The binder covers a patch of helices, strands and loops on a PhnB-like domain-containing protein from Actinomycetes. This surface mixes greasy methionine, leucine and tryptophan side chains with arginines and a glutamine that can form hydrogen bonds.

Target: MSAGHVTVTPFLWFDANAEEAIERYLSVFDDAELLSEQRHPDGSLFIGEISVQGQRLTLMNGGPRVCLTDAFSLAVGVETQQEVDTISDGLIAGGGRQGRCGWLVDAFGLSWQVVPTALHRLLGDPDREAAGRAQAAMMAMDRLSIRDLEEAFAARTN

Starting binder: GEEEEKEEEEEEKDEEIVELLSNTVPQSPEEGQKLEDKVFKIAEGVKVHPAPFSMLYLIVKAVQ

A model of the two together, with the target as the first chain:
């Protein structure tokens, strides 16, 4: 745990749907929580702060002047295919899209990478021919499939 | 026109990067560096898709 008073928090700009984004992230990530909120007099959200897997995020409804792009993304490391699928489906639902190699854009314009930890193990395995088969399979996928990666890794070449 | 030709060039470079990353399996940090150099050379001055490009990081890290 770092000591000191300096903090760094991603500040995410939304046109008008930050509250819906917050509700989505709180539902998709088991340990996510709302830390604070500030609302306009009419009750609509201005700024919310959440924690997702211990990472603080600030979300603001700031209007259409700027938008999120895939120049910024959040990488999610997961252990199971159920986590890959549940998190990816939850983030995409209602207007997002699945991208290549585990990337996706959620329904609110934020880019994510959902990457199973097994991928790192398979790519780093000393059997470089098997790792290469997993690598080629990864490059051909949109959503990453642990089983398909492991099957490619284990495929008989003789 | 010009925009159509630029999009075709970018698609060709994206396909070249995907092909290279699909078929080049580094055996050592030196081979990882060579792969990195090749990918950056292909992508020089061209807008490429971030997803397949970013897999370079994972592939190179695997042999560090």
């Amino acid at each position: 745990m770092s000591a000191g008073h300096v903090t760094v928090t991603p500040f995410l700009w939304f046109d008008a749907n930050a509250e819906e984004a917050i509700e989505r992230y709180l539902s998709v990530f088991d340990d996510a929580e709302l830390l604070s909120e500030q609302r306009h007099p009419d009750g609509s959200l201005f700024i919310g702060e959440i924690s997702v897997q211990g990472q603080r995020l600030t979300l603001m409804n700031g209007g259409p002047r700027v938008c999120l792009t895939d120049a910024f993304s959040l990488a999610v490391g997961v252990e199971t295919q159920q986590e890959v699928d549940t998190i990816s489906d939850g983030l995409i639902a209602g207007g997002g899209r699945q991208g290549r190699c585990g990337w996706l854009v959620d329904a609110f314009g934020l880019s994510w990478q959902v990457v199973p930890t097994a991928l790192h193990r398979l790519l780093g395995d000393p059997d470089r021919e098997a790792a290469g088969r997993a690598q080629a399979a990864m490059m051909a996928m949109d959503r990453l499939s642990i089983r398909d990666l492991e099957e490619a890794f284990a495929a008989r070449t003789n | 026109g010009e925009e159509e030709e630029k999009e075709e060039e970018e698609e060709e470079k994206d396909e070249e990067i995907v092909e290279l990353l699909s078929n080049t399996v580094p055996q050592s940090p030196e081979e990882g560096q060579k792969l990195e150099d090749k990918v950056f050379k292909i992508a020089e001055g061209v807008k490429v898709h971030p997803a397949p490009f970013s897999m370079l990081y994972l592939i190179v890290k695997a042999v560090q």

Every structure here, and every verdict on whether a change helps, hurts or preserves binding, comes from computation rather than measurement.

The 64-residue minibinder meets the target with its first helix, the following loop and its third helix. Residues numbered 70 and above are the target's; all others are the binder's. Each mutant is made from, and compared with, the best design so far, called the reference.

What happens with Gln27→Ile and Ala62→Leu? Gln27 sits in the loop against the target's Arg128, and Ala62 in the third helix against Leu123.

Prediction: The modelled interface deteriorates sharply, and the binder cannot be placed reliably. Leucine may crowd a spot that suits alanine, though either change could be responsible.

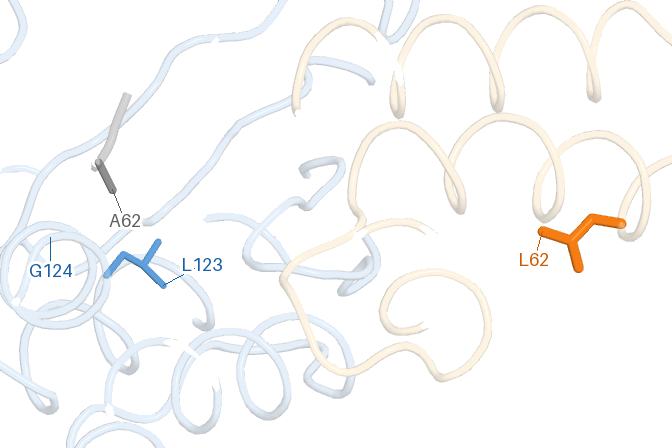
Ala62→Leu overlaid on the reference pose near Leu123 and Gly124, with the old side chain gray, the new one orange and target residues blue. Dashes in these pictures mark polar contacts in a single prediction; only those that persist from model to model count as bonds in the text.

How about Glu8→Lys in the first helix and Glu44→Asp in a loop? Neither glutamate keeps a steady hold on the target.

Prediction: The modelled interface improves, and this mutant becomes the reference. The new residues also stay clear of the target, but the binder's Asp14 gains a salt bridge to Arg100. Any benefit is presumably indirect, perhaps from easing charge repulsion in the very acidic first helix.

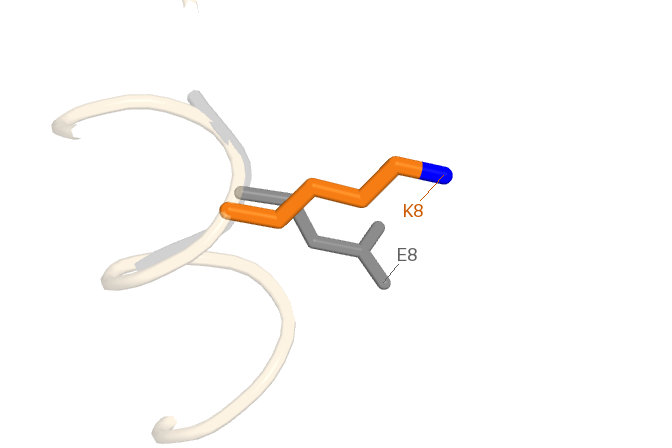
Glu8→Lys, with no target residue near enough to draw.

What follows from Thr24→Ser and Val25→Tyr? In this loop, Thr24's backbone hydrogen-bonds to Gln135 and Val25 lies against Gly132.

Prediction: The pair is computed to be highly unfavorable, leaving the pose uncertain. Glycine lets a partner come very close, so a tyrosine ring may not fit.

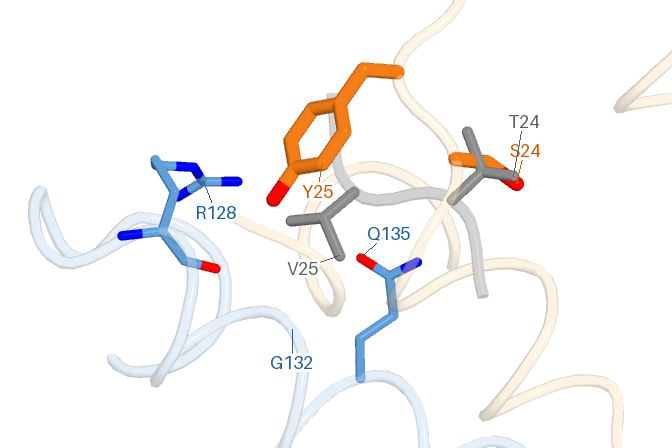
Thr24→Ser and Val25→Tyr overlaid on the reference pose near Arg128, Gly132 and Gln135.

What do Leu21→Gln and Ala62→Tyr do? Leu21 rests on Met139 and hydrogen-bonds to Gln135 through its backbone, while Ala62 touches Leu123.

Prediction: The modelled interaction gets much weaker, with no dependable binding mode. A polar group beside methionine and extra bulk beside Leu123 are both plausible causes.

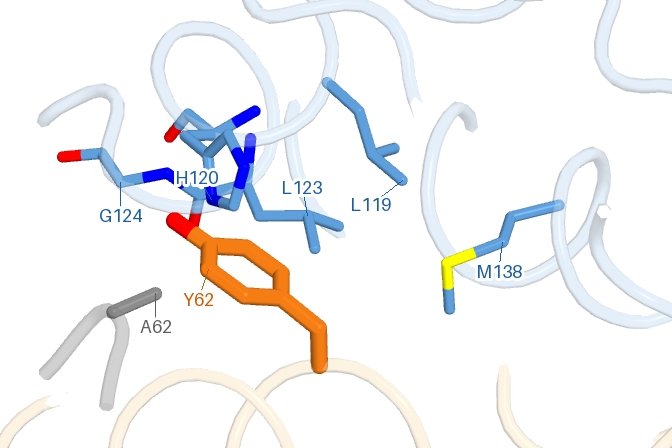
Ala62→Tyr overlaid on the reference pose near His120, Leu123 and Gly124.

How does the binder take Val18→Ala, Thr24→His and Met55→Leu? Val18 touches Met139, Thr24's backbone bonds to Gln135, and Met55 nestles among Cys101, Met138 and Met139.

Prediction: Together they are predicted to weaken binding greatly, and the placement becomes doubtful. Branched leucine may fit less well than flexible methionine, but the other changes cloud the picture.

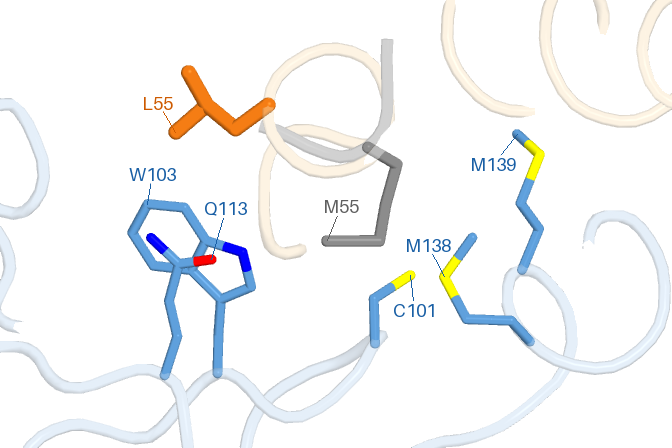
Met55→Leu near Cys101, Met138 and Met139.

What about Ser22→Asp and Ala51→Gly? Ser22 only grazes Ala136 and Met139, while Ala51 sits against Arg100 and Trp103.

Prediction: The modelled interface deteriorates badly, and no trustworthy pose emerges. Aspartate brings charge to a nonpolar spot, while glycine removes a methyl group and may loosen the third helix.

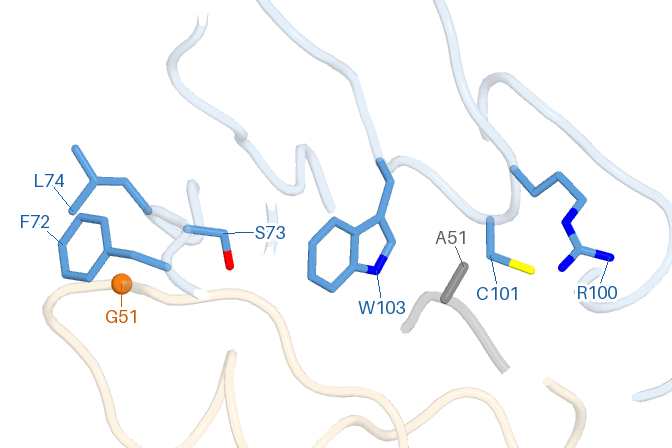
Ala51→Gly overlaid on the reference pose near Arg100, Cys101 and Trp103.

What comes of Leu58→Met and Ile59→Leu in the third helix? Leu58 brushes Val115, Leu119, His120 and Leu123, and Ile59 presses on Gln135 and Met138.

Prediction: The modelled interaction gets far weaker. Met58 settles against Leu119, His120 and Leu123, while Leu59 keeps Gln135 but trades Met138 for Leu123. Losing Met138 may matter, though the contacts hardly explain so large a drop.

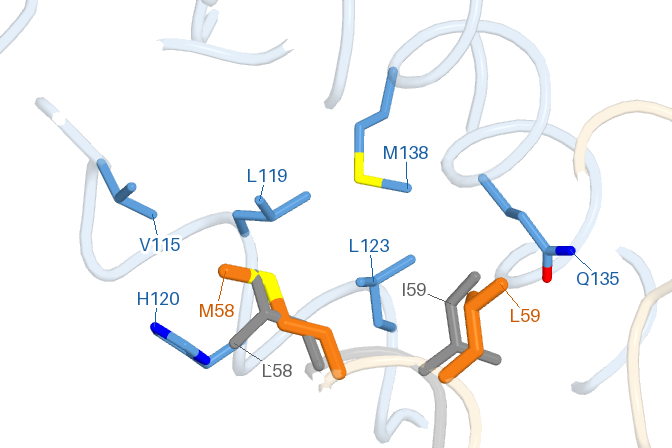
Leu58→Met and Ile59→Leu near Leu119, His120, Leu123, Gln135 and Met138.

How do Leu21→Ala and Leu58→Lys fare? Leu21 meets Gln135 and Met139, and Leu58 skims the patch around Leu119.

Prediction: This is computed to be strongly unfavorable, and where the binder sits is unclear. Alanine probably leaves Met139 less covered, and lysine puts a charge beside mostly greasy residues.

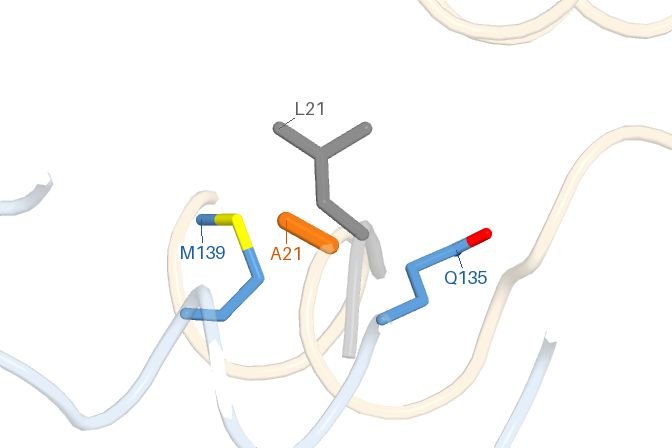
Leu21→Ala overlaid on the reference pose near Gln135 and Met139.

What is the effect of Ser22→Thr and Ala51→Leu? Ser22 lies just within reach of Ala136 and Met139, and Ala51 touches Arg100 and Trp103.

Prediction: The modelled interface deteriorates greatly. Thr22 rests more firmly on both neighbors, Leu51 adds Cys101, Glu15 pairs with Arg100, and His49 hydrogen-bonds to Asp70. However, Asp14 and Pro52 both lose Arg100, so the larger leucine may be forcing a poorer arrangement.

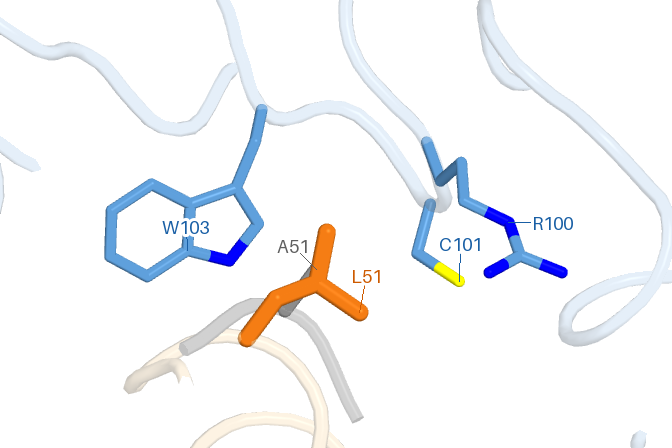
Ala51→Leu near Arg100, Cys101 and Trp103.

And Leu21→Arg with Val25→Ser? These residues cover Met139 and Gly132 respectively, and Leu21's backbone bonds to Gln135.

Prediction: The pair is predicted to weaken binding severely, with no convincing pose. Both changes swap a nonpolar side chain for a polar one, which likely suits this face of the target helix poorly.

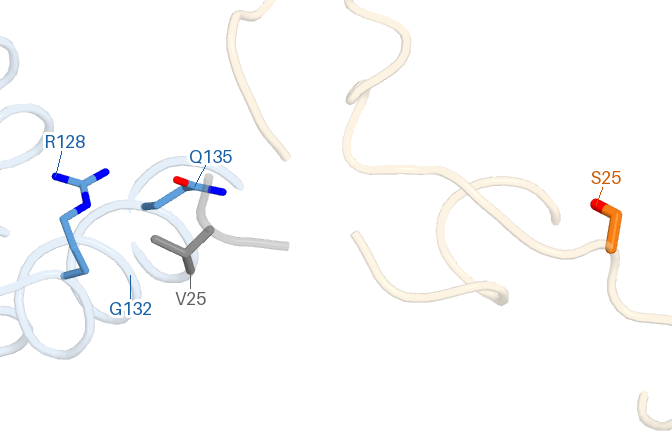
Val25→Ser overlaid on the reference pose near Arg128, Gly132 and Gln135.

What happens with Leu21→Tyr, Pro26→Val and Ile59→Val? Leu21 contacts Gln135 and Met139, Pro26's backbone hydrogen-bonds to Arg128, and Ile59 meets Gln135 and Met138.

Prediction: The modelled interaction gets much weaker, and the arrangement is unresolved. Tyrosine may be too large for position 21, or valine too short for position 59.

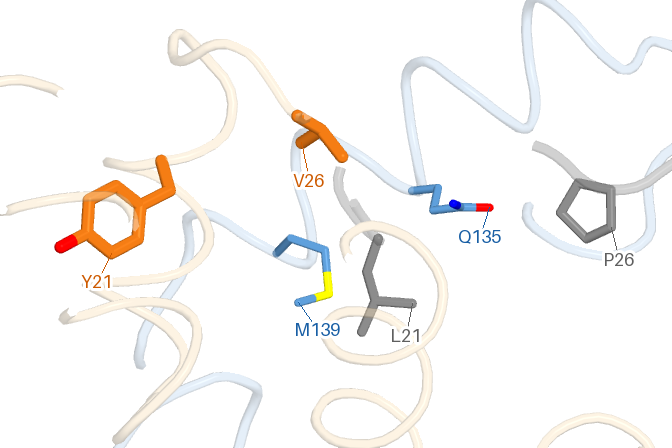
Leu21→Tyr and Pro26→Val overlaid on the reference pose near Gln135 and Met139.

What about Val25→Ala and Ile59→Val? Val25 lies on Gly132, and Ile59 on Gln135 and Met138.

Prediction: These small trims are computed to be very unfavorable, and the binder finds no reliable position. Both keep their nonpolar character, which suggests that exact size matters at one site or both.

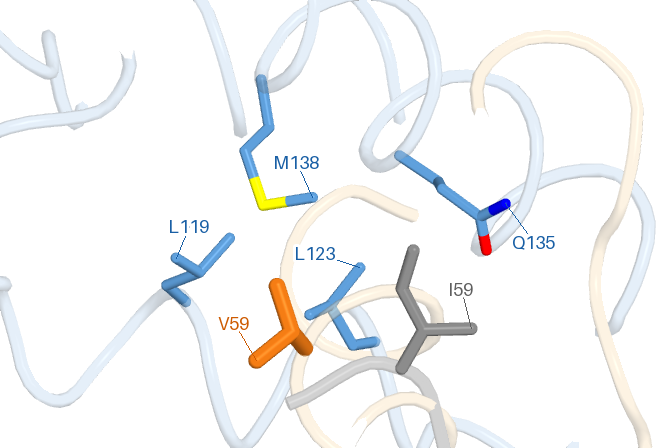
Ile59→Val overlaid on the reference pose near Leu123, Gln135 and Met138.

How do Gln27→Glu, Met55→Val and Ile59→Gln play out? Gln27 leans on Arg128, while Met55 and Ile59 together cover the surface around Met138.

Prediction: The modelled interface deteriorates steeply, leaving the pose in doubt. Glutamate could in principle pair with Arg128, but shortening residue 55 and making residue 59 polar probably spoils the nonpolar center.

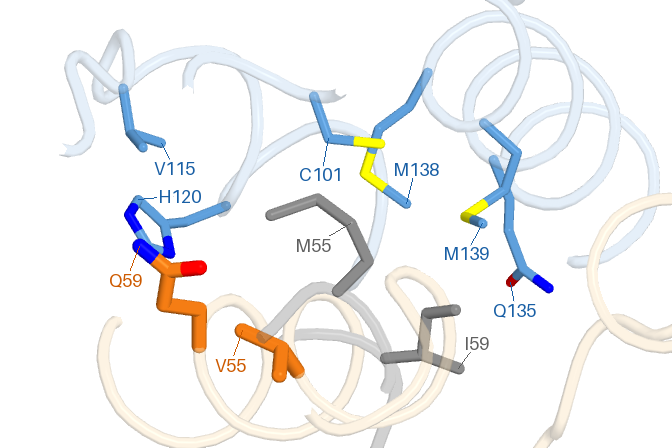
Met55→Val and Ile59→Gln overlaid on the reference pose near Cys101, Gln135, Met138 and Met139.

What do Pro26→Val and Leu58→Trp do? Pro26's backbone bonds to Arg128, and Leu58 lightly touches Val115, Leu119, His120 and Leu123.

Prediction: The modelled interaction stays about as strong, and the reference stands. Val26 keeps the backbone bond, which needs no particular side chain, and Trp58 finds room against Val115, Leu119 and His120. Ser22 gains Met139 and Lys61 gains His120, perhaps offset by Asp14, Val18 and Val25 losing their respective partners, Arg100, Met139 and Gly132.

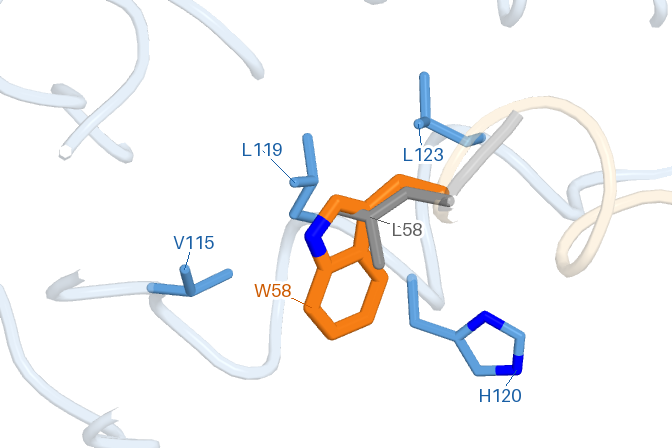
Leu58→Trp near Val115, Leu119, His120 and Leu123.

What follows from Ala51→Ser and Pro52→Val? Both sit at the start of the third helix against Arg100, and Ala51 also touches Trp103.

Prediction: The pair is predicted to weaken binding. Ser51 keeps only Trp103, and Val52 has no lasting contact. Ser22 gains Met139 and His49 bonds to Asp70, but these apparently fail to make up for releasing Arg100.

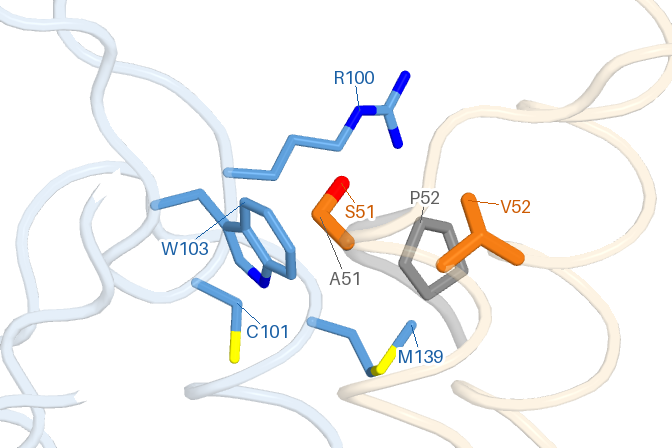
Ala51→Ser and Pro52→Val near Arg100, Cys101, Trp103 and Met139.

How about Pro26→Asp and Ile59→Lys? Pro26 holds Arg128 through its backbone, and Ile59 rests on Gln135 and Met138.

Prediction: The modelled interaction gets far weaker, and no clear binding mode remains. Burying lysine's charge against Met138 is a likely cost, although aspartate may contribute.

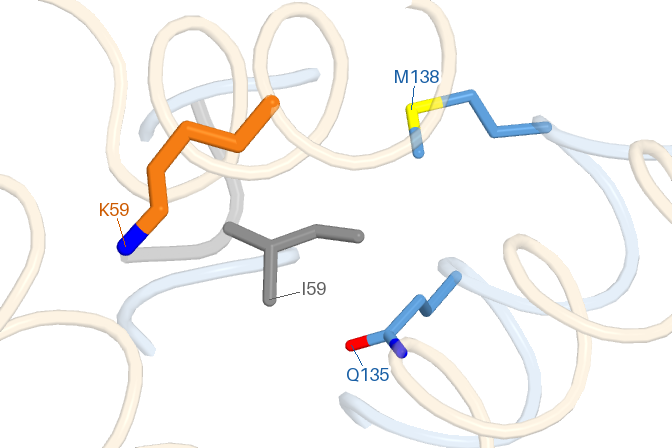
Ile59→Lys overlaid on the reference pose near Gln135 and Met138.

What comes of Val18→Leu and Leu21→Ala? Both touch Met139 from the first helix, and Leu21's backbone bonds to Gln135.

Prediction: The combination is computed to be highly unfavorable, with an unreliable pose. Extra bulk one helical turn away does not seem to replace Leu21.

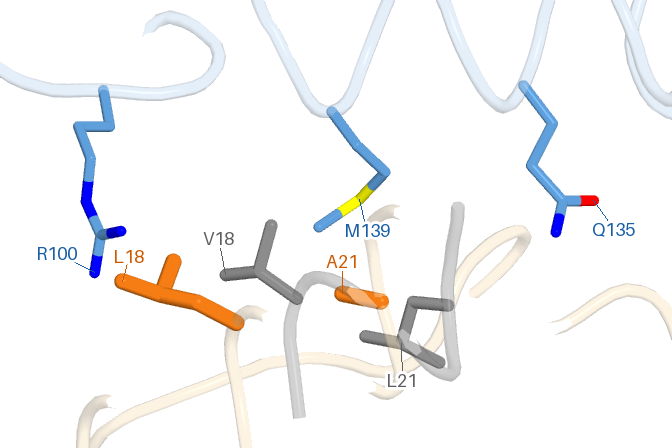
Val18→Leu and Leu21→Ala overlaid on the reference pose near Arg100, Gln135 and Met139.

What is the effect of Gln27→Asn and Pro52→Tyr? Each old residue lies against a target arginine, Gln27 on Arg128 and Pro52 on Arg100.

Prediction: The modelled interaction gets stronger, making this the reference. Asn27 stays on Arg128, while Tyr52 lies against Arg100, hydrogen-bonds to it and reaches Met139. Asp14 loses its salt bridge and Val18 loses Met139. Tyrosine's ring and hydroxyl suit this mixed site and plausibly explain the gain, though neither change was tested alone.

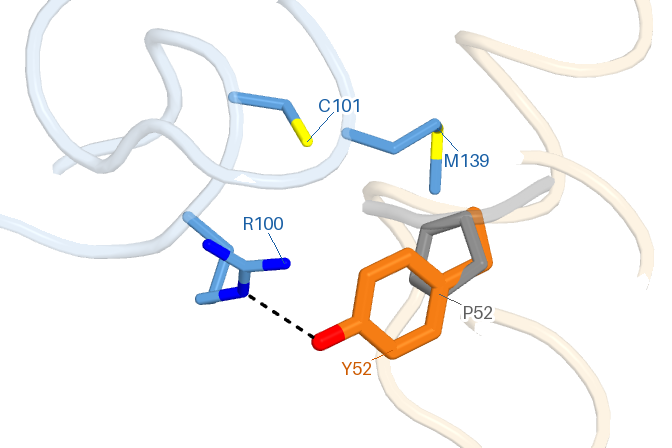
Pro52→Tyr near Arg100, Cys101 and Met139.

What happens with Glu7→Lys, Asp37→Asn and His49→Asp? Glu7 and Asp37, in the first and second helices, have no steady target contact, and the loop residue His49 grazes Arg100 and Trp103.

Prediction: The trio is predicted to strengthen binding and becomes the reference. Lys7 and Asn37 remain off the interface, and Asp49 only brushes Arg100. Elsewhere, Val18 regains Met139, Ser22 settles on Ala136 and Tyr52 adds Cys101. Aspartate may complement the arginine's charge or stabilize the start of the third helix, but the contacts do not single out a cause.

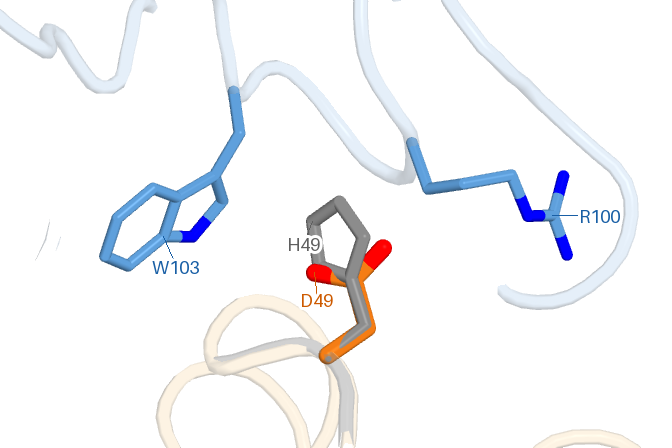
His49→Asp near Arg100 and Trp103.

That mutant is the best overall, with a confidently modelled interface and predicted binding far stronger than at the start. It carries Glu7→Lys, Glu8→Lys, Gln27→Asn, Asp37→Asn, Glu44→Asp, His49→Asp and Pro52→Tyr.

Final binder: GEEEEKKKEEEEKDEEIVELLSNTVPNSPEEGQKLENKVFKIADGVKVDPAYFSMLYLIVKAVQ

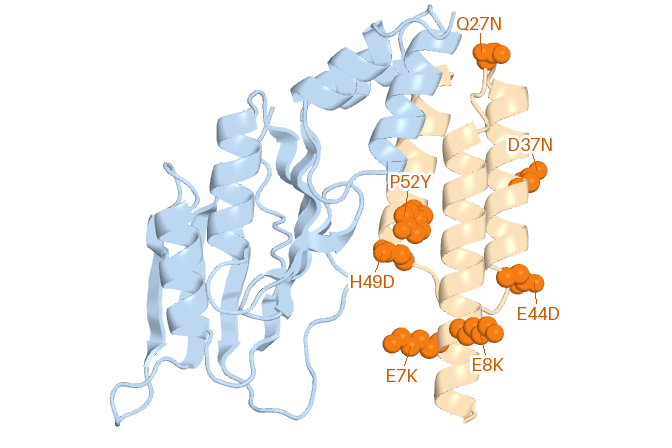
The final complex, with the target pale blue, the binder pale orange and side chains that differ from the start as orange spheres.

For this target, the predictions favor a closely fitted nonpolar center, with the binder's Leu21, Met55 and Ile59 covering the target's Met138 and Met139, and Val25 over Gly132. Every mutant that altered one of those binder positions fared much worse, although none was changed alone. Backbone hydrogen bonds from positions 21 and 24 to Gln135, and from 26 to Arg128, support this center, while Pro50 and Ser54 hold Trp103.

The predictions also favor alanine at 51 and 62, and a tyrosine at 52 that can both cover and hydrogen-bond to Arg100. Valine at 26 and tryptophan at 58 are tolerated together, and charge adjustments outside the center can help. They argue against putting charged or polar groups on the methionine patch, resizing the snug side chains, or letting go of Arg100 at positions 51 and 52.